Design review of a minibinder against a Pseudoteredinibacter phosphate transport protein

The target was the substrate-binding protein of an ABC-type phosphate transport system from Pseudoteredinibacter, or possibly one domain of it.

Target sequence: MQKISTKVDPDFPGGFQRWLRLSATSFFLALLCIVSHAASSDHGIAVIANQQVDAASLSPTRLKSIFGMRTTTWKNGQPIRVFVLKDNNPLHVRFTKDVLQTYPYNLRRIWERRVYSGTGLAPTVVNSEGEMLKLIAETDNAIGYIQHHNIDQNVKVLEIR

Starting design: PPVSLEDLIFFLNALAFLEEFFQDAEEEGGAGALSEEEKLEYYRDHYEMFLRDLEEKARQQQQ

Folding the sequences together gives this model.
């Protein structure tokens, strides 16, 4: 069995360091690929919008911007109406962690900072998935989320691509 | 508790979410801007939430 080779090419003194940089780059690229794949995973949660919203899909980046209250208008210039469940609601916790890839506490603090500093608004809080469905169906420009098995035909589902 | 690759990915994604907020606040300026001390508070809370998640996961696996 060969010894563990630590042989460095003497004609190429930077070869070991170059190999390390290439390996680190490959590790970072592999890590980024894994992050991208996880961000696009379906977690049994649907993003829903009012039927009038002129969008069929959102990127994960766009979705994060909307729920972080950084993107405030649809393409047509109309204000986005964001609806969320309470911070301790299990569906909200799953949506925030699995879909938005952040902590509910971090998201709440971001919203509170924007409101306090006068630089943005907080989402509208709803008390149940049933209320979510009703308000999304009745409110122009509205967006929210629900469990896949609770979707009804009064709202549209946005694909996250 | 051991840190899985999935745990690390989540930590990095949630950190990126905070970094985007910090960048937006910096570009806005004025009352929205965060001091370095304020950013450190967000980083500390982020780390504490990560540790709590790891502990809860470990407790659930011990059933």
């Amino acid at each position: 069995m060969q010894k563990i080779s630590t042989k460095v090419d003497p004609d190429f003194p930077g070869g070991f360091q170059r190999w390390l940089r290439l390996s680190a780059t490959s590790f970072f690229l592999a890590l980024l690929c894994i992050v991208s794949h996880a961000a696009s995973s379906d977690h049994g949660i649907a993003v829903i919008a009012n039927q009038q919203v002129d969008a069929a899909s959102l990127s994960p980046t766009r979705l994060k911007s909307i729920f972080g209250m950084r993107t405030t208008t649809w393409k047509n210039g109309q204000p986005i109406r964001v609806f969320v469940l309470k911070d301790n609601n299990p569906l909200h916790v799953r949506f925030t962690k699995d879909v938005l890839q952040t902590y509910p506490y971090n998201l709440r603090r971001i919203w509170e900072r924007r409101v306090y500093s006068g630089t943005g608004l907080a989402p509208t809080v709803v008390n149940s998935e049933g209320e979510m469905l009703k308000l999304i169906a009745e409110t122009d420009n509205a967006i929210g989320y629900i469990q896949h098995h609770n979707i009804d035909q009064n709202v549209k589902v946005l694909e996250i691509r | 508790p051991p840190v899985s690759l999935e745990d690390l990915i989540f930590f990095l994604n949630a950190l990126a979410f905070l970094e985007e907020f910090f960048q937006d606040a910096e570009e806005e300026g004025g009352a929205g801007a965060l001091s370095e001390e304020e950013k450190l508070e967000y980083y500390r809370d982020h780390y504490e939430m990560f540790l709590r998640d790891l502990e809860e996961k470990a407790r659930q696996q011990q059933q």

The 63-residue starting design lay against the target with two helices and their connecting loop. Its first helix set Phe10, Phe17 and Phe21 along a surface running from the target's Lys97 through Tyr103 to Ile110 and Arg113. Its second helix paired Glu38, Asp45 and Asp53 with the target's Arg113, Arg109 and Lys97, respectively.

All structures and binding effects here were computed by a structure prediction model, so they are informed guesses and not measurements. Each step changed the incumbent, the best design up to that point. Residues numbered above 63 are the target's, and the rest are the binder's unless marked otherwise.

1. Aspartate went in place of Phe17 and glutamine in place of Glu28, both in the first helix. Phe17 had packed against Lys64, Thr102, Leu107 and Ile110, while Glu28 only grazed Thr119. Placed in the incumbent, the pair shifted predicted binding sharply for the worse, and no reliable pose emerged. A charge in a largely nonpolar pocket was the likely cause, though the two changes were not separated.

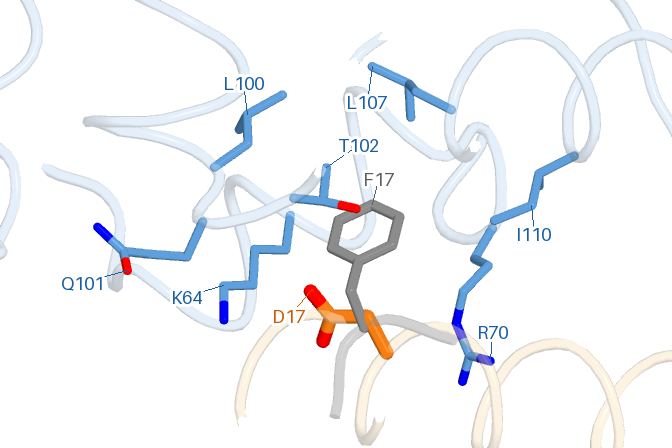
Aspartate in place of Phe17 near Lys64, Thr102, Leu107 and Ile110, with the old side chain gray, the new one orange and target residues blue. Throughout, dashed lines are the polar contacts of just the one model drawn; the description keeps to bonds found in a majority of the models.

2. Valine went in place of Asp53, the second helix's salt-bridge partner for Lys97. Taken on its own, this change appeared to disfavor binding in the model. Valine merely brushed Tyr103, and both the Phe50 backbone hydrogen bond to Tyr103 and the Ala31 contact with Ser117 disappeared. Losing the charge pair probably mattered most.

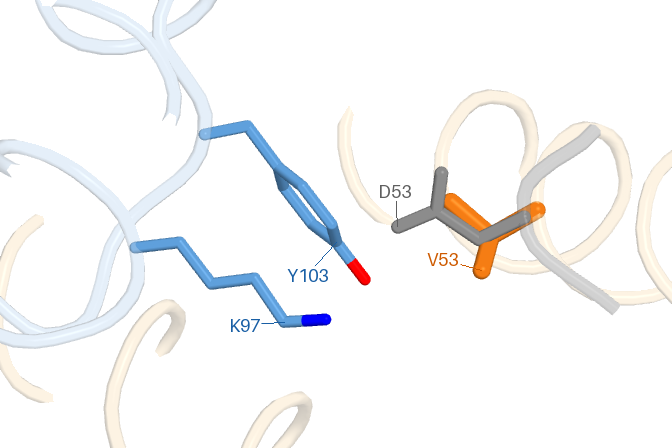
Valine in place of Asp53, with Lys97 and Tyr103.

3. Glutamine went in place of Met49, which lay against Tyr103 from the second helix. The variant showed better predicted binding and became the incumbent. Glutamine kept that contact and Asp53 also settled against Tyr103, while Leu12 left the target's Leu31. An amide may have suited this partly polar edge better than methionine did.

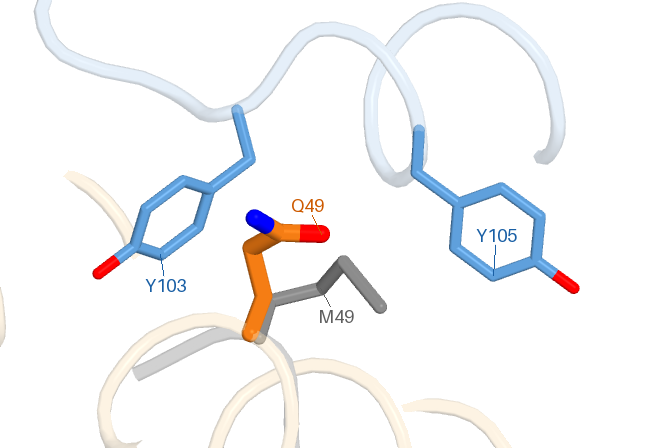
Glutamine in place of Met49, with Tyr103 and Tyr105.

4. Tyrosine went in place of Phe10, whose ring rested on Lys97, Gln101, Thr102 and Tyr103. The result was predicted to be a looser binder than the incumbent. Tyrosine traded packing on Thr102 for a hydrogen bond to its backbone and kept the other contacts. That bond perhaps failed to repay the cost of taking a hydroxyl out of water.

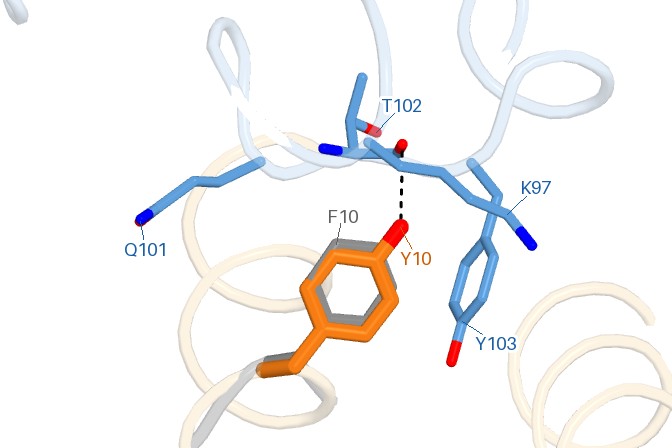
Tyrosine in place of Phe10, with Lys97, Gln101, Thr102 and Tyr103.

5. Threonine went in place of Phe17, in the pocket lined by Lys64, Thr102, Leu107 and Ile110. The computed consequence for complex formation was a large loss, with no dependable placement. Like aspartate, threonine is small and polar, so the pocket seemed to need a large nonpolar side chain.

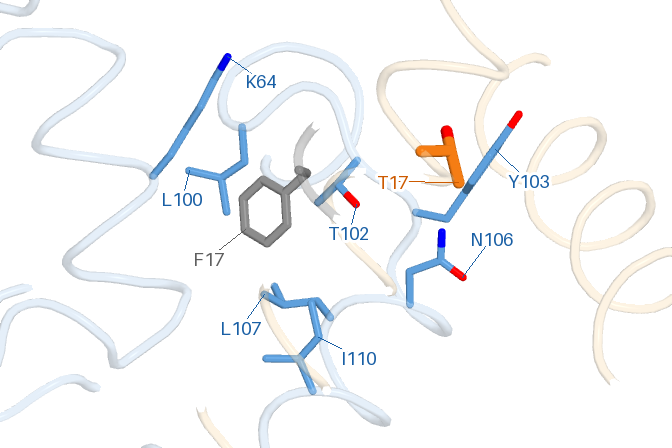
Threonine in place of Phe17, overlaid on the earlier pose, near Thr102, Leu107 and Ile110.

6. Glutamine went in place of Ala14, a first-helix residue that touched Tyr103 and made a backbone-to-backbone hydrogen bond with Gln101. In the incumbent, it shifted predicted binding very unfavorably. Glutamine still touched Tyr103, but the backbone bond was gone and Phe21 left Arg114. Asp53 gained a hydrogen bond to Tyr103, and Leu12 reached the target's Leu29. A polar amide may have been poorly accommodated so close to the target.

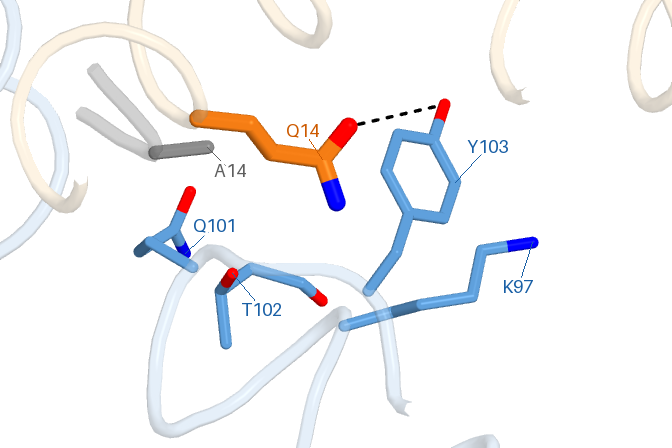
Glutamine in place of Ala14, with Gln101, Thr102 and Tyr103.

7. Valine went in place of Tyr42 and glutamine in place of His46, both in the second helix. Tyr42 had leaned on Arg109, and His46 had touched Tyr103 and hydrogen-bonded to Asn106. Taken together, the changes appeared to disfavor modelled binding. Both new residues kept those contacts, and Asp53 added a hydrogen bond to Tyr103. The contacts therefore did not explain the decline, and neither change could be singled out.

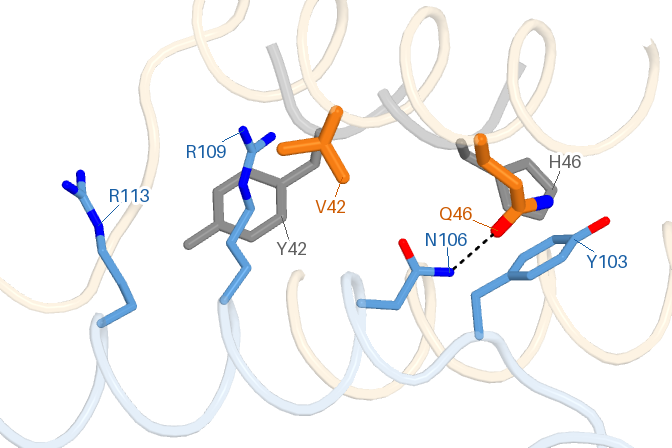
Valine in place of Tyr42 and glutamine in place of His46, with Tyr103, Asn106 and Arg109.

8. Methionine went in place of Pro1, which had no lasting target contact, and glutamine in place of Glu28, which skimmed Thr119. This variant showed better predicted binding, and both changes were carried forward. Met1 stayed clear of the target, and Gln28 lightly touched Arg114 and Thr119. Phe17 gained Gly68, while Asp24 lost its salt bridge to Arg70. These shifts offered no clear explanation, and the credit could not be divided. The result did point further toward aspartate as the problem in step 1.

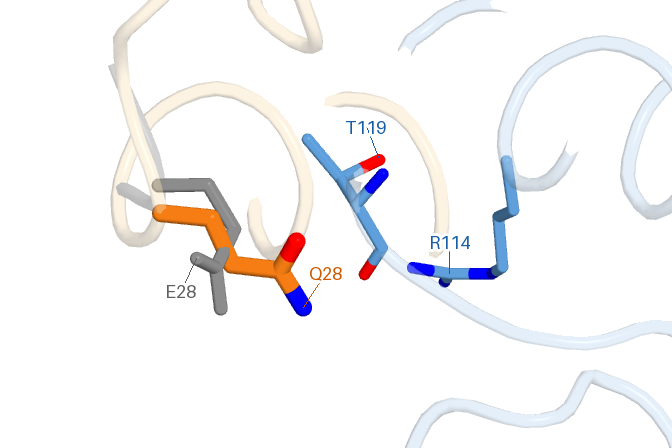
Glutamine in place of Glu28, with Arg114 and Thr119.

9. Tryptophan went in place of Phe21, which sat against Ile110, Arg113 and Arg114. The resulting binder was expected to hold the target more loosely than the incumbent. Tryptophan kept Ile110 and Arg113 but missed Arg114, and His46 lost its hydrogen bond to Asn106. The larger ring probably fitted less well between the arginines.

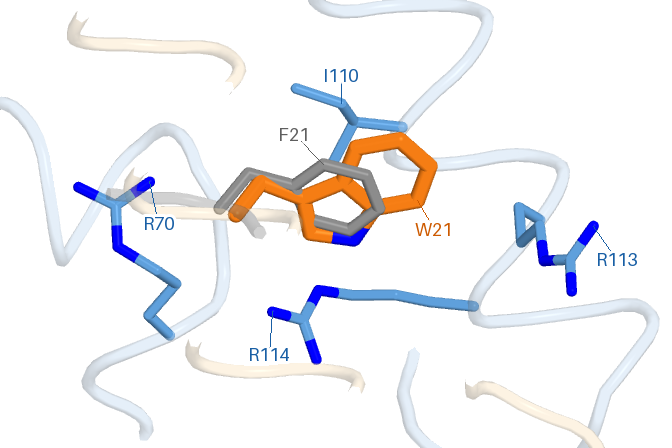
Tryptophan in place of Phe21, with Ile110, Arg113 and Arg114.

10. Isoleucine went in place of Leu12, a first-helix residue that by then had no persistent target contact. The predicted effect on complex formation was a heavy loss, and the binder could not be placed with confidence. The contacts did not account for this, though a beta-branched side chain may have disturbed the helix or the binder's own packing.

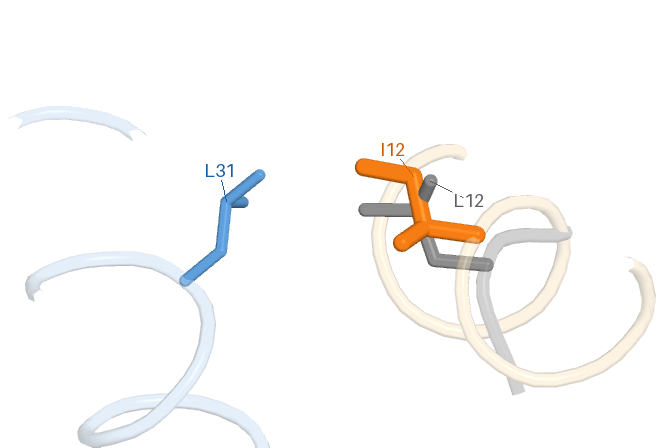
Isoleucine in place of Leu12, overlaid on the earlier pose, with the target's Leu31.

11. Alanine went in place of Leu34 in the loop, and aspartate in place of Glu38 in the second helix. Both old residues had engaged Arg113, leucine by packing and glutamate by a salt bridge. Introduced into the incumbent, the pair shifted computed binding far downward and left no trustworthy pose. Shortening both side chains may have put Arg113 out of reach.

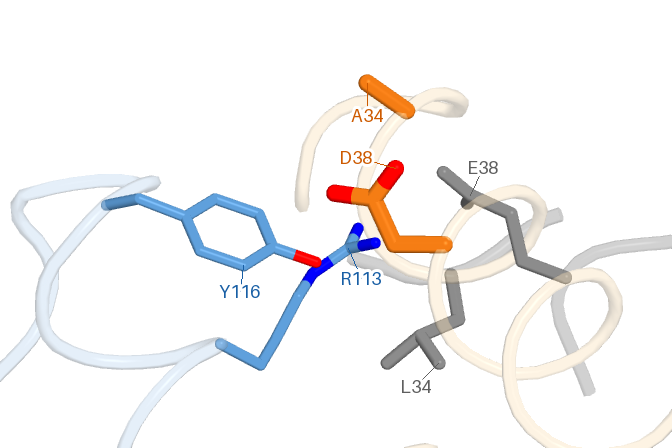
Alanine in place of Leu34 and aspartate in place of Glu38, overlaid on the earlier pose, with Arg113 and Tyr116.

12. Tyrosine went in place of Asp24, which touched Arg70 and formed a salt bridge with Arg114 from the first helix. On its own, the change appeared to disfavor binding strongly, and the model settled on no convincing complex. A bulky neutral ring was presumably a poor substitute for a compact acid beside these arginines.

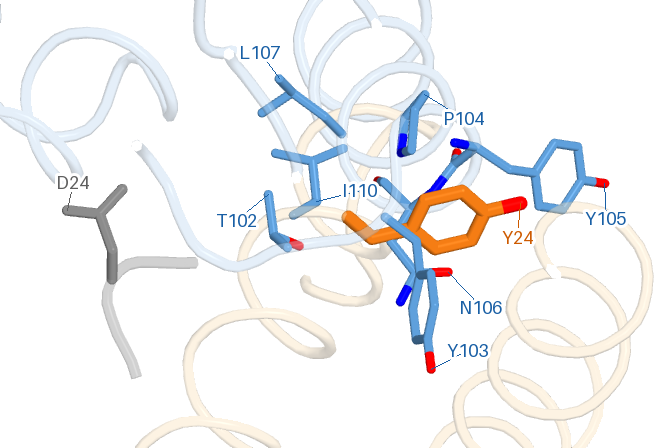
Tyrosine in place of Asp24, overlaid on the earlier pose, with target residues including Tyr103, Asn106 and Ile110.

13. Alanine went in place of Leu8, and leucine in place of Ala31. Leu8, in the first helix, had no regular target contact. Ala31, in the loop, touched Ser117 and hydrogen-bonded to Arg113 through its backbone. The variant showed much poorer predicted binding and no reliable pose. Crowding at Ser117 and weaker packing within the binder were both plausible causes.

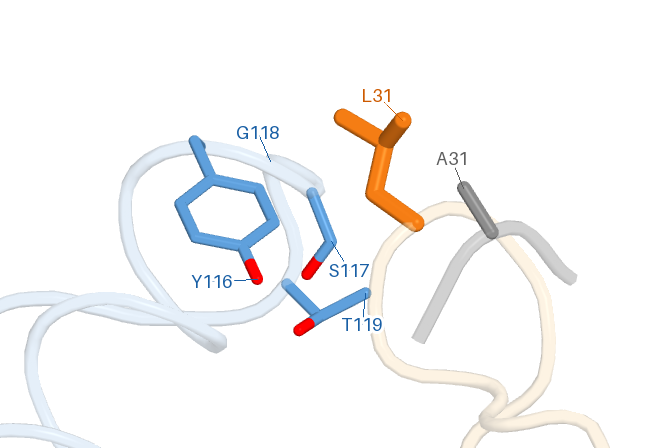
Leucine in place of Ala31, overlaid on the earlier pose, with Tyr116, Ser117 and Thr119.

14. Alanine went in place of Leu34, which packed against Arg113, and methionine in place of Gln49, which lay on Tyr103. This gave a looser predicted binder than the incumbent. Met49 touched Tyr103 and Tyr105, but Ala34 scarcely reached Arg113. Glu38 now packed on that arginine, while Ala31 lost its backbone bond to it, Ala14 left Tyr103 and Phe17 left Gly68. Either change could have contributed, since one reversed step 3 and the other thinned the loop's contact. The surviving pose suggested that aspartate had added to the damage in step 11.

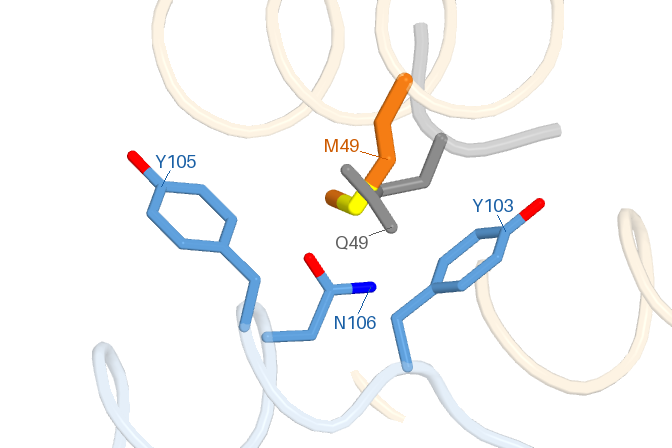
Methionine in place of Gln49, with Tyr103, Tyr105 and Asn106.

15. Methionine went in place of Ala14, which then touched Thr102 and Tyr103 and held its backbone bond to Gln101. The modelled consequence for complex formation was a gain, and this design became the incumbent. Met14 kept only Tyr103. His46 exchanged packing on Tyr103 for Asn106, Gln49 reached Tyr105, and Asp53 hydrogen-bonded to Tyr103. Phe17 left Gly68, and Leu18 left Asn106. Glutamine was similar in length and had also lost the backbone bond, so methionine's nonpolar character probably made the difference.

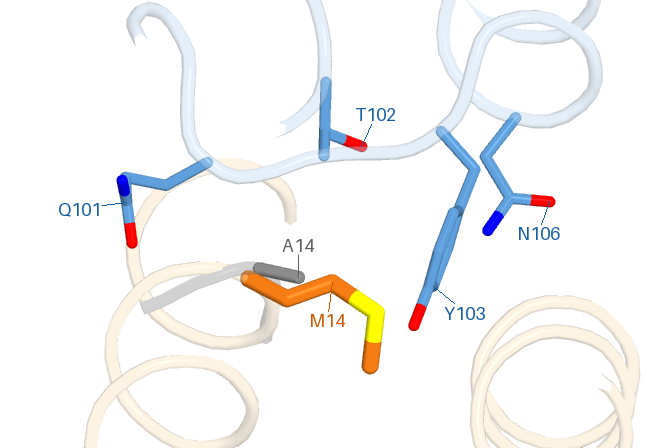
Methionine in place of Ala14, with Gln101, Thr102, Tyr103 and Asn106.

16. Asparagine went in place of Leu34, which rested on Arg113, and lysine in place of Asp45, the salt-bridge partner of Arg109. In the incumbent, these changes shifted predicted binding steeply for the worse, with no credible pose. Lysine probably repelled Arg109, although the loss of leucine could also have been responsible.

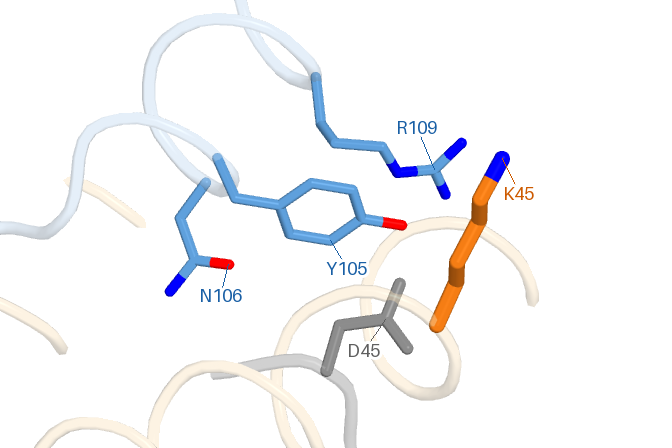
Lysine in place of Asp45, overlaid on the earlier pose, with Tyr105, Asn106 and Arg109.

17. Glutamine went in place of Glu41, a second-helix residue in only faint contact with Arg109. Taken alone, it appeared roughly neutral for predicted binding, and the incumbent was kept. Glutamine made no lasting target contact, suggesting that this peripheral charge had contributed little.

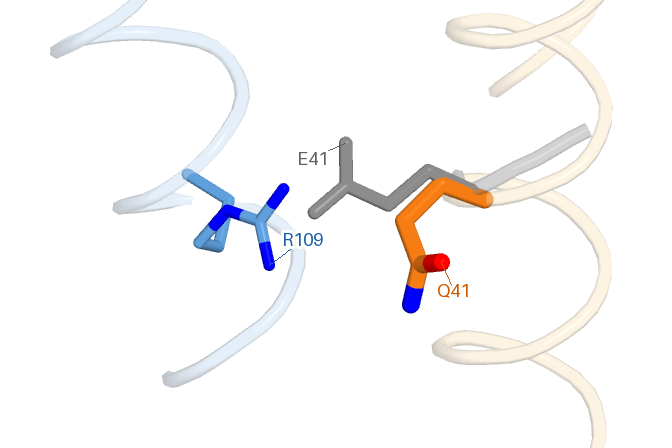
Glutamine in place of Glu41, with Arg109.

The best design overall came from step 15 and differed from the start at Met1, Met14, Gln28 and Gln49. Its predicted binding was far better than the starting design's, and its interface was modelled with confidence.

Final design: MPVSLEDLIFFLNMLAFLEEFFQDAEEQGGAGALSEEEKLEYYRDHYEQFLRDLEEKARQQQQ

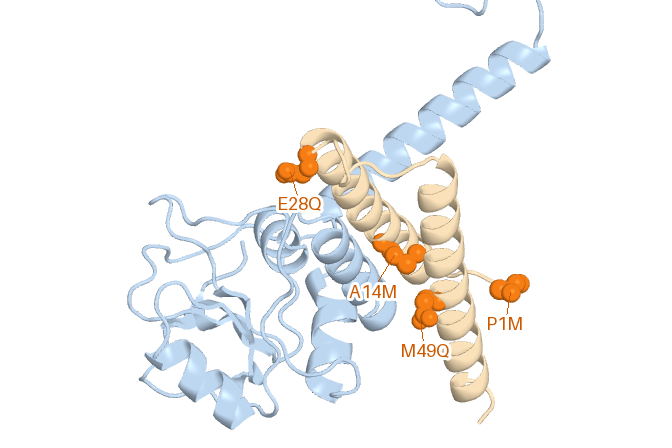
The final complex, with the target pale blue, the binder pale orange and side chains that differ from the start as orange spheres.

The predictions favored a nonpolar strip along the binder's first helix: Phe10 against Lys97 and the Gln101 to Tyr103 loop, Met14 on Tyr103, Phe17 against Leu107 and Ile110, and Phe21 against Ile110, Arg113 and Arg114. Around that strip they favored acids facing the target's basic residues, with Asp24 at Arg114 and Asp53 at Lys97. Glutamine was preferred to methionine at position 49. Glu38 and Leu34 at Arg113, Asp45 at Arg109, Ala31 at Ser117, Tyr42 and His46 also seemed worth keeping, though they were tested only in paired changes.

The predictions argued against small polar residues at position 17, glutamine at 14, larger aromatic side chains at 10 and 21, and giving up the salt-bridging acids. They also warned against treating a residue as free to change just because it missed the target, as Leu12 showed.